Engineer: What is the target?

Analyst: RsmD, a 16S rRNA guanine methyltransferase from Actinomycetota, possibly just one domain of it. The site combines helix, strand and loop, with hydrophobic side chains among charged ones.

Engineer: The target sequence is MRIIAGSARGRPVAVPGSGVRPTADRVRESLFSILETYVEDWEQERVLDVYAGSGALGLEARSRGAGSAVFVESDRRTAAVLESNCASLDLQGEVLRMPAGRLGRPSAPATLVFLDPPYALADSEVSEVLARLVHQGWLERGSLVVLERGSGDWHWPDGFSELSDRRYGATRVRIATFRPEGGSMATGDREGT

The starting nanobody is DVQLQASGGGSVQAGGSLRLSCVASQNIEDFYLMGWYRQVPGSQRERVALIREDRLRYAGSVEGRFTISRDNAKNSIYLQMNNLKPEDSAVYYCRAVGSNPYWGQGTQVTVSS

Predicted starting complex, target first:
Amino acid sequence: MRIIAGSARGRPVAVPGSGVRPTADRVRESLFSILETYVEDWEQERVLDVYAGSGALGLEARSRGAGSAVFVESDRRTAAVLESNCASLDLQGEVLRMPAGRLGRPSAPATLVFLDPPYALADSEVSEVLARLVHQGWLERGSLVVLERGSGDWHWPDGFSELSDRRYGATRVRIATFRPEGGSMATGDREGT
Amino acid sequence: DVQLQASGGGSVQAGGSLRLSCVASQNIEDFYLMGWYRQVPGSQRERVALIREDRLRYAGSVEGRFTISRDNAKNSIYLQMNNLKPEDSAVYYCRAVGSNPYWGQGTQVTVSS
């Protein structure tokens, strides 16, 4: 797995464990191409990478110029690989070794959140993490939330408006914006009309 | 379909001003971001000014000279361009992004010395 663009372009990202299938490079490349339509200036983005794993998503954003990144990873070995990746890529980030459900308050809201939970995690548990992010002050109006899941019937909680829903084989990536008083987003092709 | 109609381009001498308008076919409050881009032949489009929710951003080359604004009642955004320079000559495009990105047709701005 390699960084696709930015200051660390082409540099390797170590993944934990043997036989671990990396997130398809095509999926990550397509995701960031879509994000470029919503992110005007990466330097203004404050990233939160929940279920960070190797940190590939948050590190890609940092390489593209994101102003900060916080990584949440509960598994000790995985967190160590993530910390090593930050160091080897010279991409600063804060690694919080804890379950997503125990995440505390931030010093400032995130503007871009990656949620790549294990597929075995129930949608209700993912919704609870999202509710905790809202309650703890991790989101502001206009924050983007990227959710990677398998296929299924995910529904965004109140206060989120979906911007994008793309399928990449067995992977489905949804993007929403946090608008606690907002209605539906502008007319979109994603609604299949 | 979302339609964006850009207007207000023209020719002006260096130091002059122009005001661009972009009218959307739907409520602009429903877009995640809107803005202005420009393109000189043979170059890629570059961002000039954006509104993302309540935040305004400008390219360094136009900061202090250009002002983007929004009028929700008229479903319009504007670009006030002051102290124009020959390097500001380009085709200017309106952009809106909701579930999908949309581009307006360009309006030509030509600044002569």
């Amino acid at each position: 797995m390699r960084i696709i663009a930015g200051s660390a372009r082409g540099r390797p990202v170590a993944v934990p464990g043997s036989g671990v299938r990396p997130t398809a490079d095509r999926v990550r490349e397509s995701l960031f191409s879509i994000l470029e339509t919503y992110v005007e200036d990466w330097e203004q983005e404050r990233v939160l990478d929940v279920y960070a794993g190797s940190g590939a998503l948050g590190l890609e954003a940092r390489s593209r110029g994101a102003g900060s990144a916080v990584f949440v990873e509960s598994d000790r070995r995985t967190a160590a690989v993530l910390e090593s990746n930050c160091a080897s890529l010279d991409l600063q980030g804060e690694v919080l070794r804890m379950p997503a459900g125990r995440l505390g308050r931030p010093s400032a809201p995130a503007t871009l959140v990656f949620l790549d939970p294990p597929y075995a995690l129930a949608d209700s548990e993912v919704s609870e993490v999202l509710a905790r992010l809202v309650h703890q002050g991790w989101l502001e109006r206009g924050s983007l939330v990227v959710l990677e899941r398998g296929s299924g019937d995910w529904h965004w909680p109140d206060g989120f408006s979906e911007l994008s829903d793309r399928r990449y084989g067995a992977t489905r990536v949804r993007i929403a914006t946090f608008r606690p008083e907002g209605g539906s987003m502008a007319t979109g092709d994603r609604e299949g009309t | 379909d979302v339609q964006l109609q850009a207007s207000g381009g023209g020719s002006v001498q260096a130091g002059g001003s122009l005001r661009l308008s972009c009218v959307a076919s739907q409520n602009i409050e429903d877009f995640y971001l809107m803005g202005w881009y420009r393109q000189v032949p043979g170059s890629q489009r570059e961002r000039v000014a954006l509104i993302r929710e309540d935040r305004l951003r400008y390219a360094g080359s136009v900061e202090g000279r250009f002002t983007i604004s929004r009028d929700n009642a008229k479903n319009s955004i504007y670009l006030q361009m002051n102290n124009l320079k020959p390097e500001d000559s380009a085709v200017y495009y309106c952009r809106a992004v909701g579930s999908n990105p949309y581009w307006g047709q360009g309006t030509q701005v030509t600044v002569s010395s």

Analyst: Numbering runs sequentially along each chain, not by an antibody scheme. Every structure and binding outcome here is computed, not measured.

Engineer: The first trial is Y32F+R52V+R57Y. Binder Tyr32, in CDR1, sits against target Tyr38, Gly142, Leu144, Leu163 and Thr177, hydrogen-bonding to Gly142's backbone. In CDR2, Arg52 pairs with target Glu45, and Arg57 touches Glu40 and Gln44. Tell me what this does to affinity.

Analyst: Lowers it sharply, by prediction, leaving no reliable pose. Removing a hydroxyl and positive charges beside target acids could hurt, but their shares are inseparable.

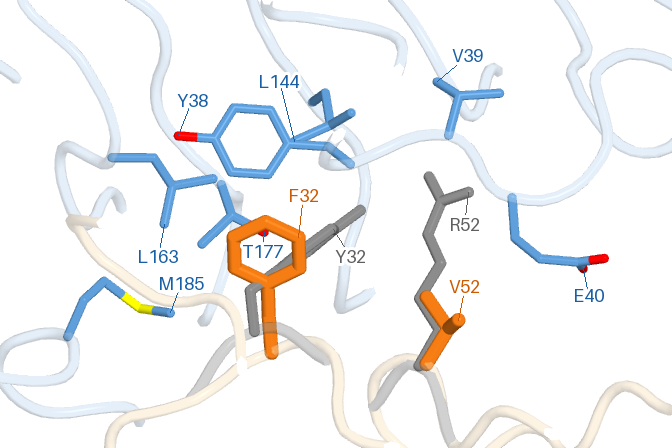
Y32F and R52V near target Tyr38, Glu40 and Leu144, with old side chains gray, new ones orange and target residues blue. Here and below, any dashes link polar atoms that lie close in one sampled model; the text counts only contacts that most of the models share.

Engineer: Next, Y32M+E53D+S99F. Besides Tyr32, it changes CDR2's Glu53, which salt-bridges target Arg141 and Arg179, and CDR3's Ser99, which grazes target Tyr38, Glu162 and Leu163. True or false: this costs binding.

Analyst: True, the predicted loss is large, and no placement is convincing. Methionine lacks tyrosine's ring and hydroxyl, and phenylalanine adds bulk; either might matter.

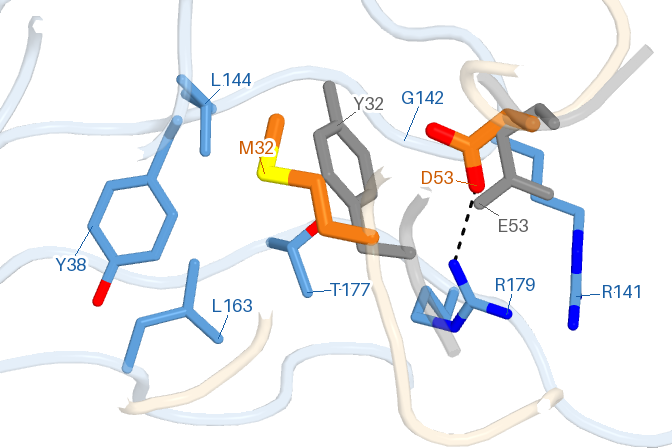
Y32M and E53D near target Tyr38, Arg141 and Arg179.

Engineer: Assume L33I, where CDR1's Leu33 rests on target Tyr38. Is binding predicted to drop?

Analyst: No, it's predicted to rise, making this the incumbent. Ile33 still touches Tyr38, and binder Arg55 gains a salt bridge to target Glu140. The branched side chain may settle the loops differently.

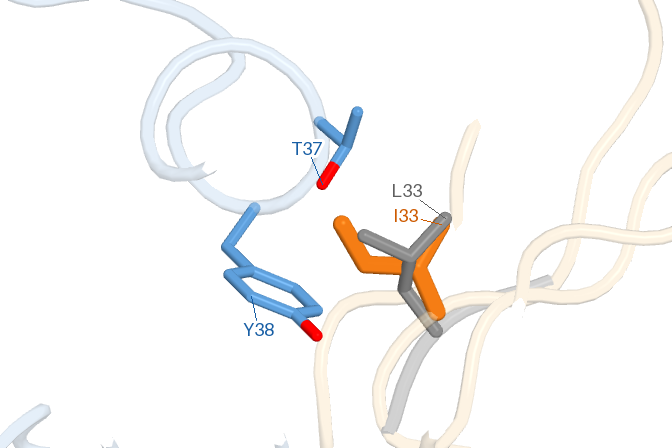
L33I beside target Thr37 and Tyr38.

Engineer: What does E53D alone do to affinity, shortening the acid between target Arg141 and Arg179?

Analyst: Leaves it about unchanged in the prediction, so Glu53 stays. The pose shifts, and Asp53 keeps both salt bridges while hydrogen-bonding to target Gly142's backbone. Charge seems to matter more than length.

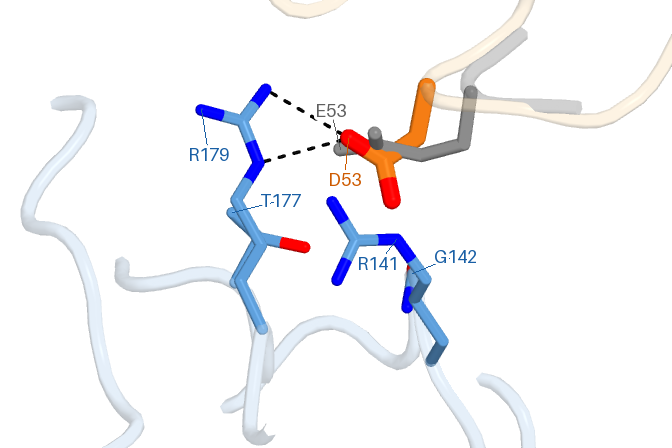
E53D with target Arg141, Gly142 and Arg179.

Engineer: Y32M+R52F+S99Y alters the tyrosine by target Leu144, the serine grazing Leu163, and Arg52, which now bonds to target Tyr38's backbone as well as Glu45. True or false: binding suffers.

Analyst: True, predicted binding falls steeply, with no dependable pose. Phenylalanine cannot make Arg52's polar bonds, though the other mutations may contribute.

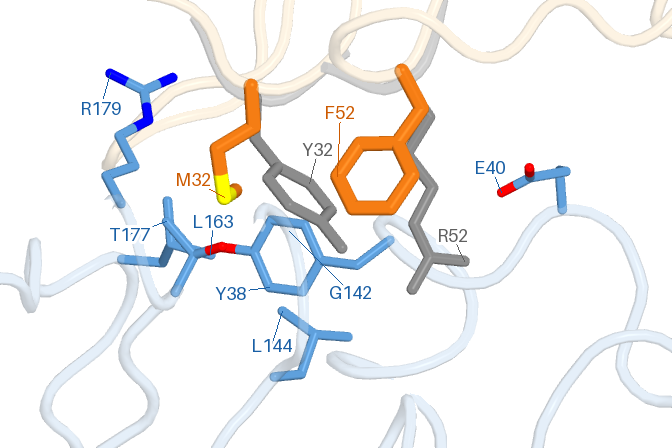
Y32M and R52F near target Tyr38, Glu40 and Leu144.

Engineer: Assume G98V, in CDR3, where the glycine's backbone hydrogen-bonds to target Tyr38. Is binding predicted to drop?

Analyst: No, it's predicted to stay about level, and the incumbent stands. The pose moves, and Val98 loses that bond, only brushing target Tyr38 and Leu163. New contacts from binder Ile33, Tyr37 and Arg95 to target Glu40 may compensate.

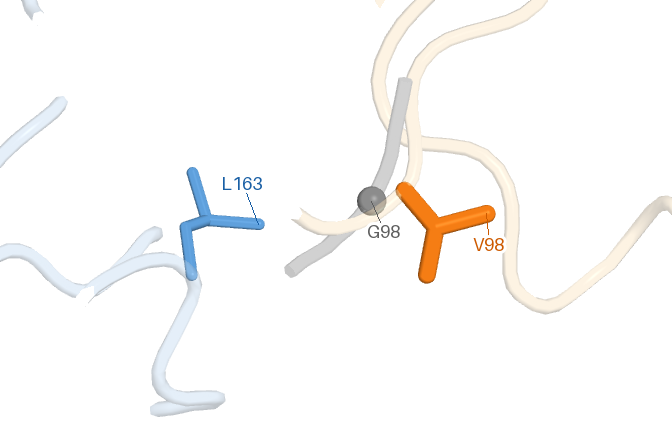
G98V beside target Leu163.

Engineer: Y32G removes the side chain lying among target Tyr38, Leu144 and Leu163. Tell me what that does to affinity.

Analyst: Lowers it greatly, as modelled, and no credible pose emerges. This isolates position 32: its side chain probably anchors the binder, though glycine may also loosen the loop.

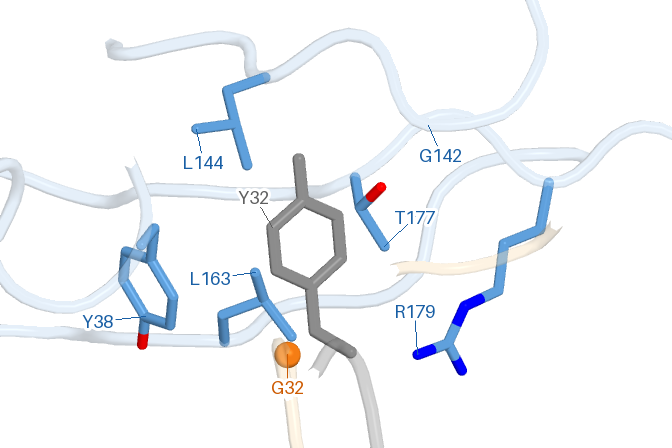
Y32G amid target Tyr38, Gly142, Leu144 and Leu163.

Engineer: L56P changes a CDR2 leucine with no lasting target contact. True or false: it costs binding.

Analyst: True, predicted binding is lost. Pro56 makes no lasting contact either, but binder Phe31, Glu53 and Arg55 lose contacts with target Arg179, Gly142 and Glu140, respectively. Proline's constrained backbone may distort the loop.

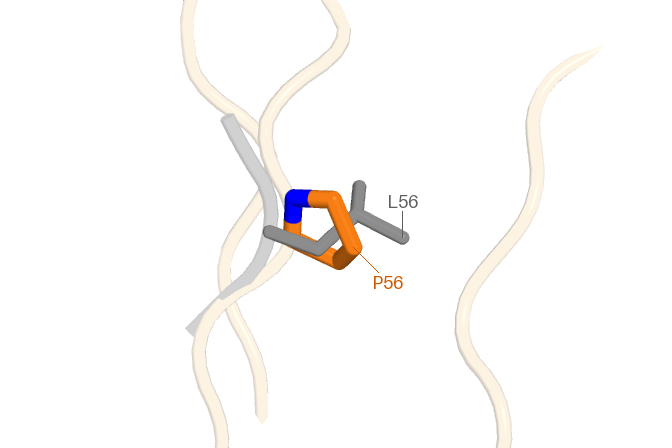
L56P, with no target residue close enough to draw.

Engineer: Assume G98A+P101D in CDR3. Gly98 bonds to target Tyr38, while Pro101 has no consistent partner. Is binding predicted to drop?

Analyst: No, it's predicted to rise, and both mutations enter the incumbent. Ala98 keeps the backbone bond and nestles against target Met185 and Ala186. Binder Tyr32 also reaches Met185, while Phe31 loses its bond to target Arg179. A methyl may fit where valine cannot, but Asp101, despite lacking steady contact, could help through loop shape.

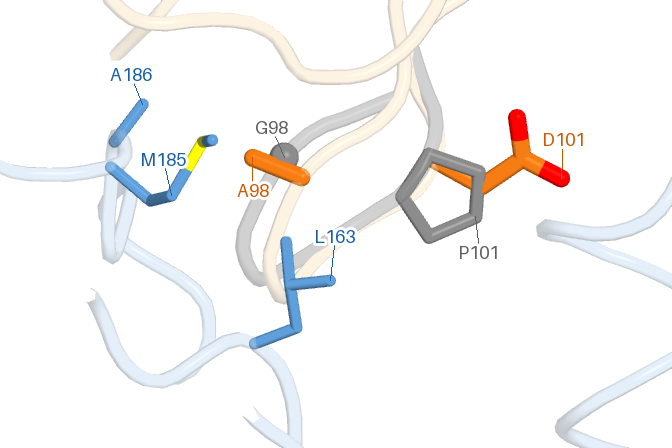
G98A and P101D, with target Leu163, Met185 and Ala186.

Engineer: In F31W+R95F, CDR1's Phe31 leans on target Ala186, and CDR3's Arg95 skims target Thr37. What happens to affinity?

Analyst: It's predicted to plunge, with no trustworthy pose. Tryptophan might crowd the target loop, or losing arginine's charge might matter; this trial cannot say which.

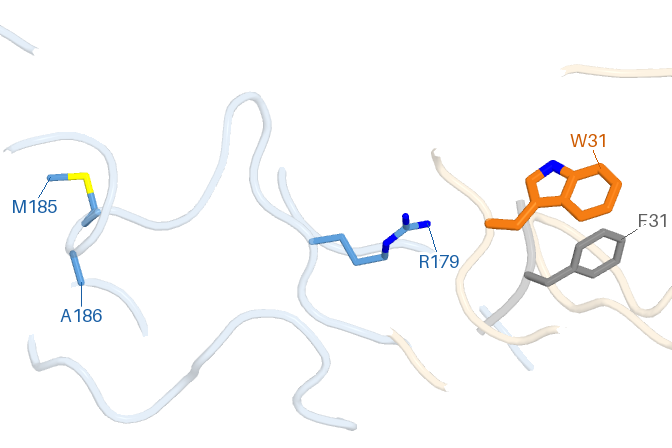
F31W near target Arg179, Met185 and Ala186.

Engineer: Now E29I+S99D. CDR1's Glu29 bonds through its backbone to target Arg179, and Ser99 now hydrogen-bonds to the backbone of target Ala186 and Thr187. True or false: binding is lost.

Analyst: True, it's predicted to weaken. Ile29 retains its bond, but Asp99 loses serine's, merely grazing target Tyr38 and Leu163. Binder Tyr32 leaves target Met185, and Arg52 releases Tyr38's backbone. Aspartate, lacking a hydroxyl donor, is the likelier cause, though it isn't isolated.

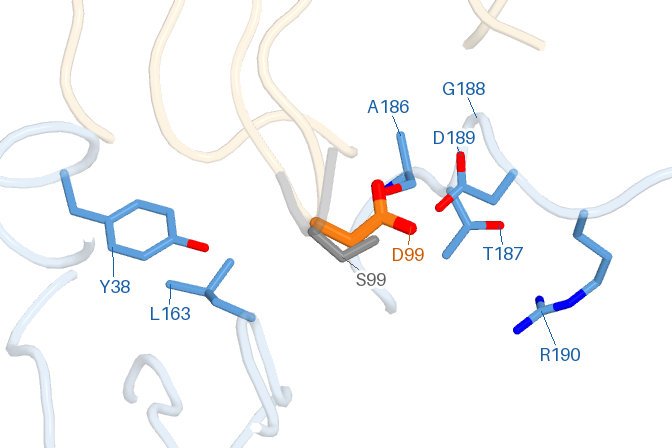
S99D near target Leu163, Ala186 and Thr187.

Engineer: Assume D54S+N100P. CDR2's Asp54 salt-bridges target Arg141, and CDR3's Asn100 lightly touches target Thr187, Gly188 and Asp189. Is binding predicted to drop?

Analyst: Yes, predicted to drop a long way. The pose shifts, neither new residue holds a contact, and binder Asp30 and Tyr32 come off target Ala186 and Met185. Lost charge and a stiffened CDR3 are both plausible causes.

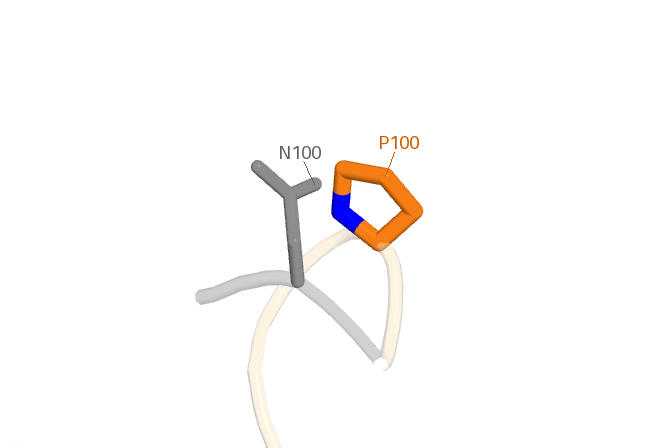
N100P, with no target residue within drawing range.

Engineer: Consider R52H+E53L. Arg52 now pairs with target Glu40 and Glu45 and bonds to Tyr38's backbone; Glu53 pairs with target Arg141 and Arg179. Tell me the effect on affinity.

Analyst: A large predicted fall. His52 only brushes Glu40, Leu53 just rests on Arg141, and binder Asp30 and Phe31 leave target Ala186. The salt bridges at both positions vanish, suggesting that charge matching matters.

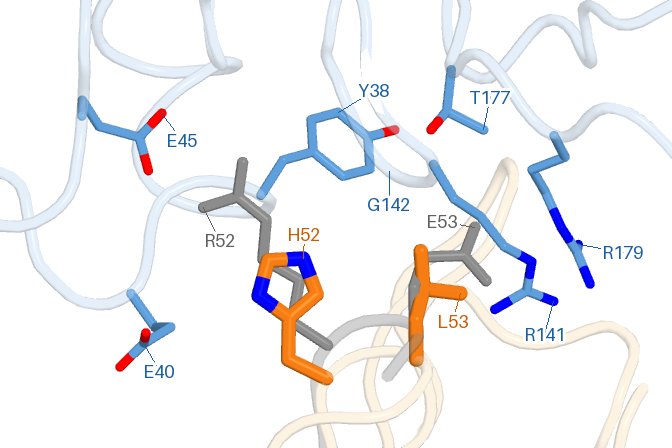
R52H and E53L among target Glu40, Glu45, Arg141 and Arg179.

Engineer: Y32R replaces the ring touching target Tyr38, Leu144, Leu163 and Met185. True or false: it costs binding.

Analyst: True, heavily, by prediction. In a shifted pose, Arg32 hydrogen-bonds to target Thr177 and the backbones of Tyr38 and Gly142. It still touches the leucines, but no longer packs against Tyr38 or Met185, and binder Asp30 and Phe31 lose target Ala186. Extra hydrogen bonds apparently cannot replace tyrosine's fit.

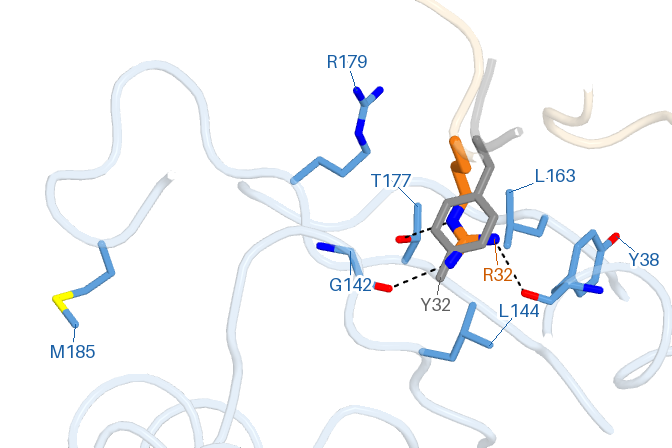
Y32R amid target Tyr38, Gly142, Leu163 and Thr177.

Engineer: Assume E29T, at the residue whose backbone bonds to target Arg179. Is binding predicted to drop?

Analyst: No, predicted to stay roughly level, so Glu29 remains. Threonine preserves the bond, as isoleucine does, presumably because it needs no particular side chain.

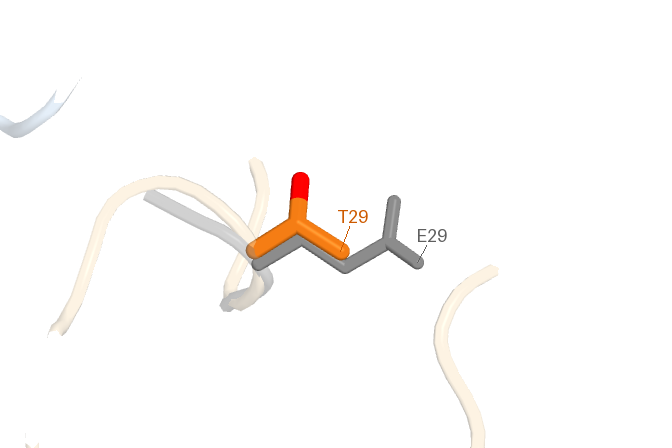
E29T, with no target residue near enough to show.

Engineer: Take R52K+R55K+S99T. Arg52 engages target Tyr38, Glu40 and Glu45, Arg55 pairs with target Glu140, and Ser99 bonds to target Ala186 and Thr187. What does this do to affinity?

Analyst: Raises it, as predicted, giving a new incumbent. Lys52 keeps Tyr38 and Glu45 but not Glu40, and Lys55 keeps Glu140. Thr99 still bonds to Ala186 and now packs against target Leu163 and Thr187. Binder Glu53 gains packing with target Arg141, while Arg57 loses a salt bridge to target Asp41. Retaining charge and hydroxyl while adding a methyl may explain it, but no mutation earns sole credit.

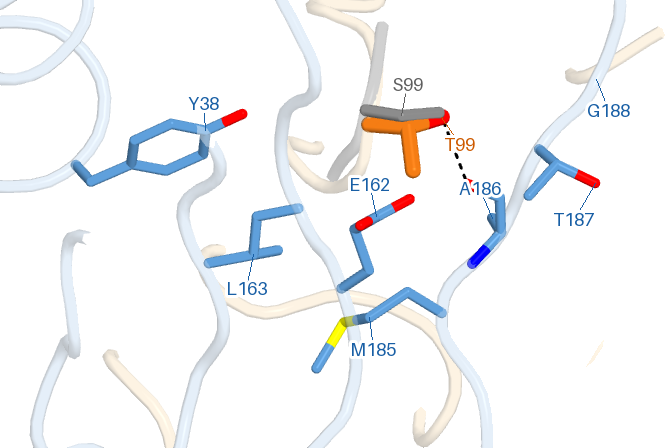
S99T near target Leu163, Ala186 and Thr187.

Engineer: Which design is best overall?

Analyst: That incumbent, carrying L33I+R52K+R55K+G98A+S99T+P101D. It is predicted to bind far better than the start, with a confidently modelled interface.

Its sequence is DVQLQASGGGSVQAGGSLRLSCVASQNIEDFYIMGWYRQVPGSQRERVALIKEDKLRYAGSVEGRFTISRDNAKNSIYLQMNNLKPEDSAVYYCRAVATNDYWGQGTQVTVSS

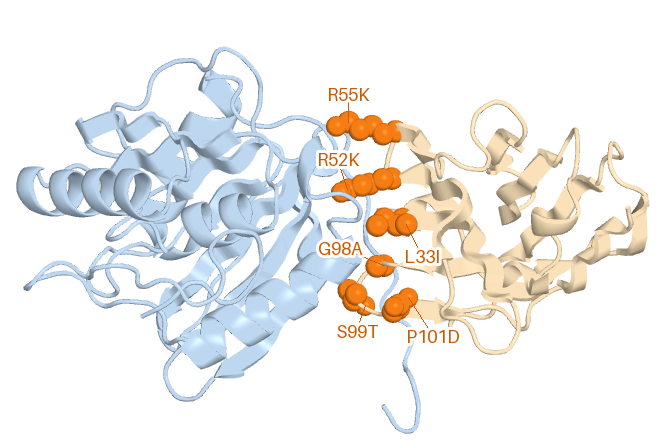
The final complex, target pale blue and binder pale orange, with side chains that differ from the start as orange spheres.

Engineer: So what does this target want?

Analyst: The predictions favor tyrosine at binder position 32, covering the patch around target Tyr38, Leu144 and Leu163, with isoleucine at 33 beside Tyr38. They favor matched charges in CDR2: positive at 52 and 55 for target Glu45 and Glu140, acidic at 53 and 54 for Arg141, with 53 also reaching Arg179. Against the target loop from Met185 to Thr187, they favor small residues, alanine at 98 and threonine at 99. Position 29 appears tolerant.

They disfavor replacing Tyr32 or putting proline at 56. Less certainly, since those mutations come in groups, they disfavor neutralizing the CDR2 charges, enlarging Phe31, aromatic or acidic residues at 99, and proline at 100.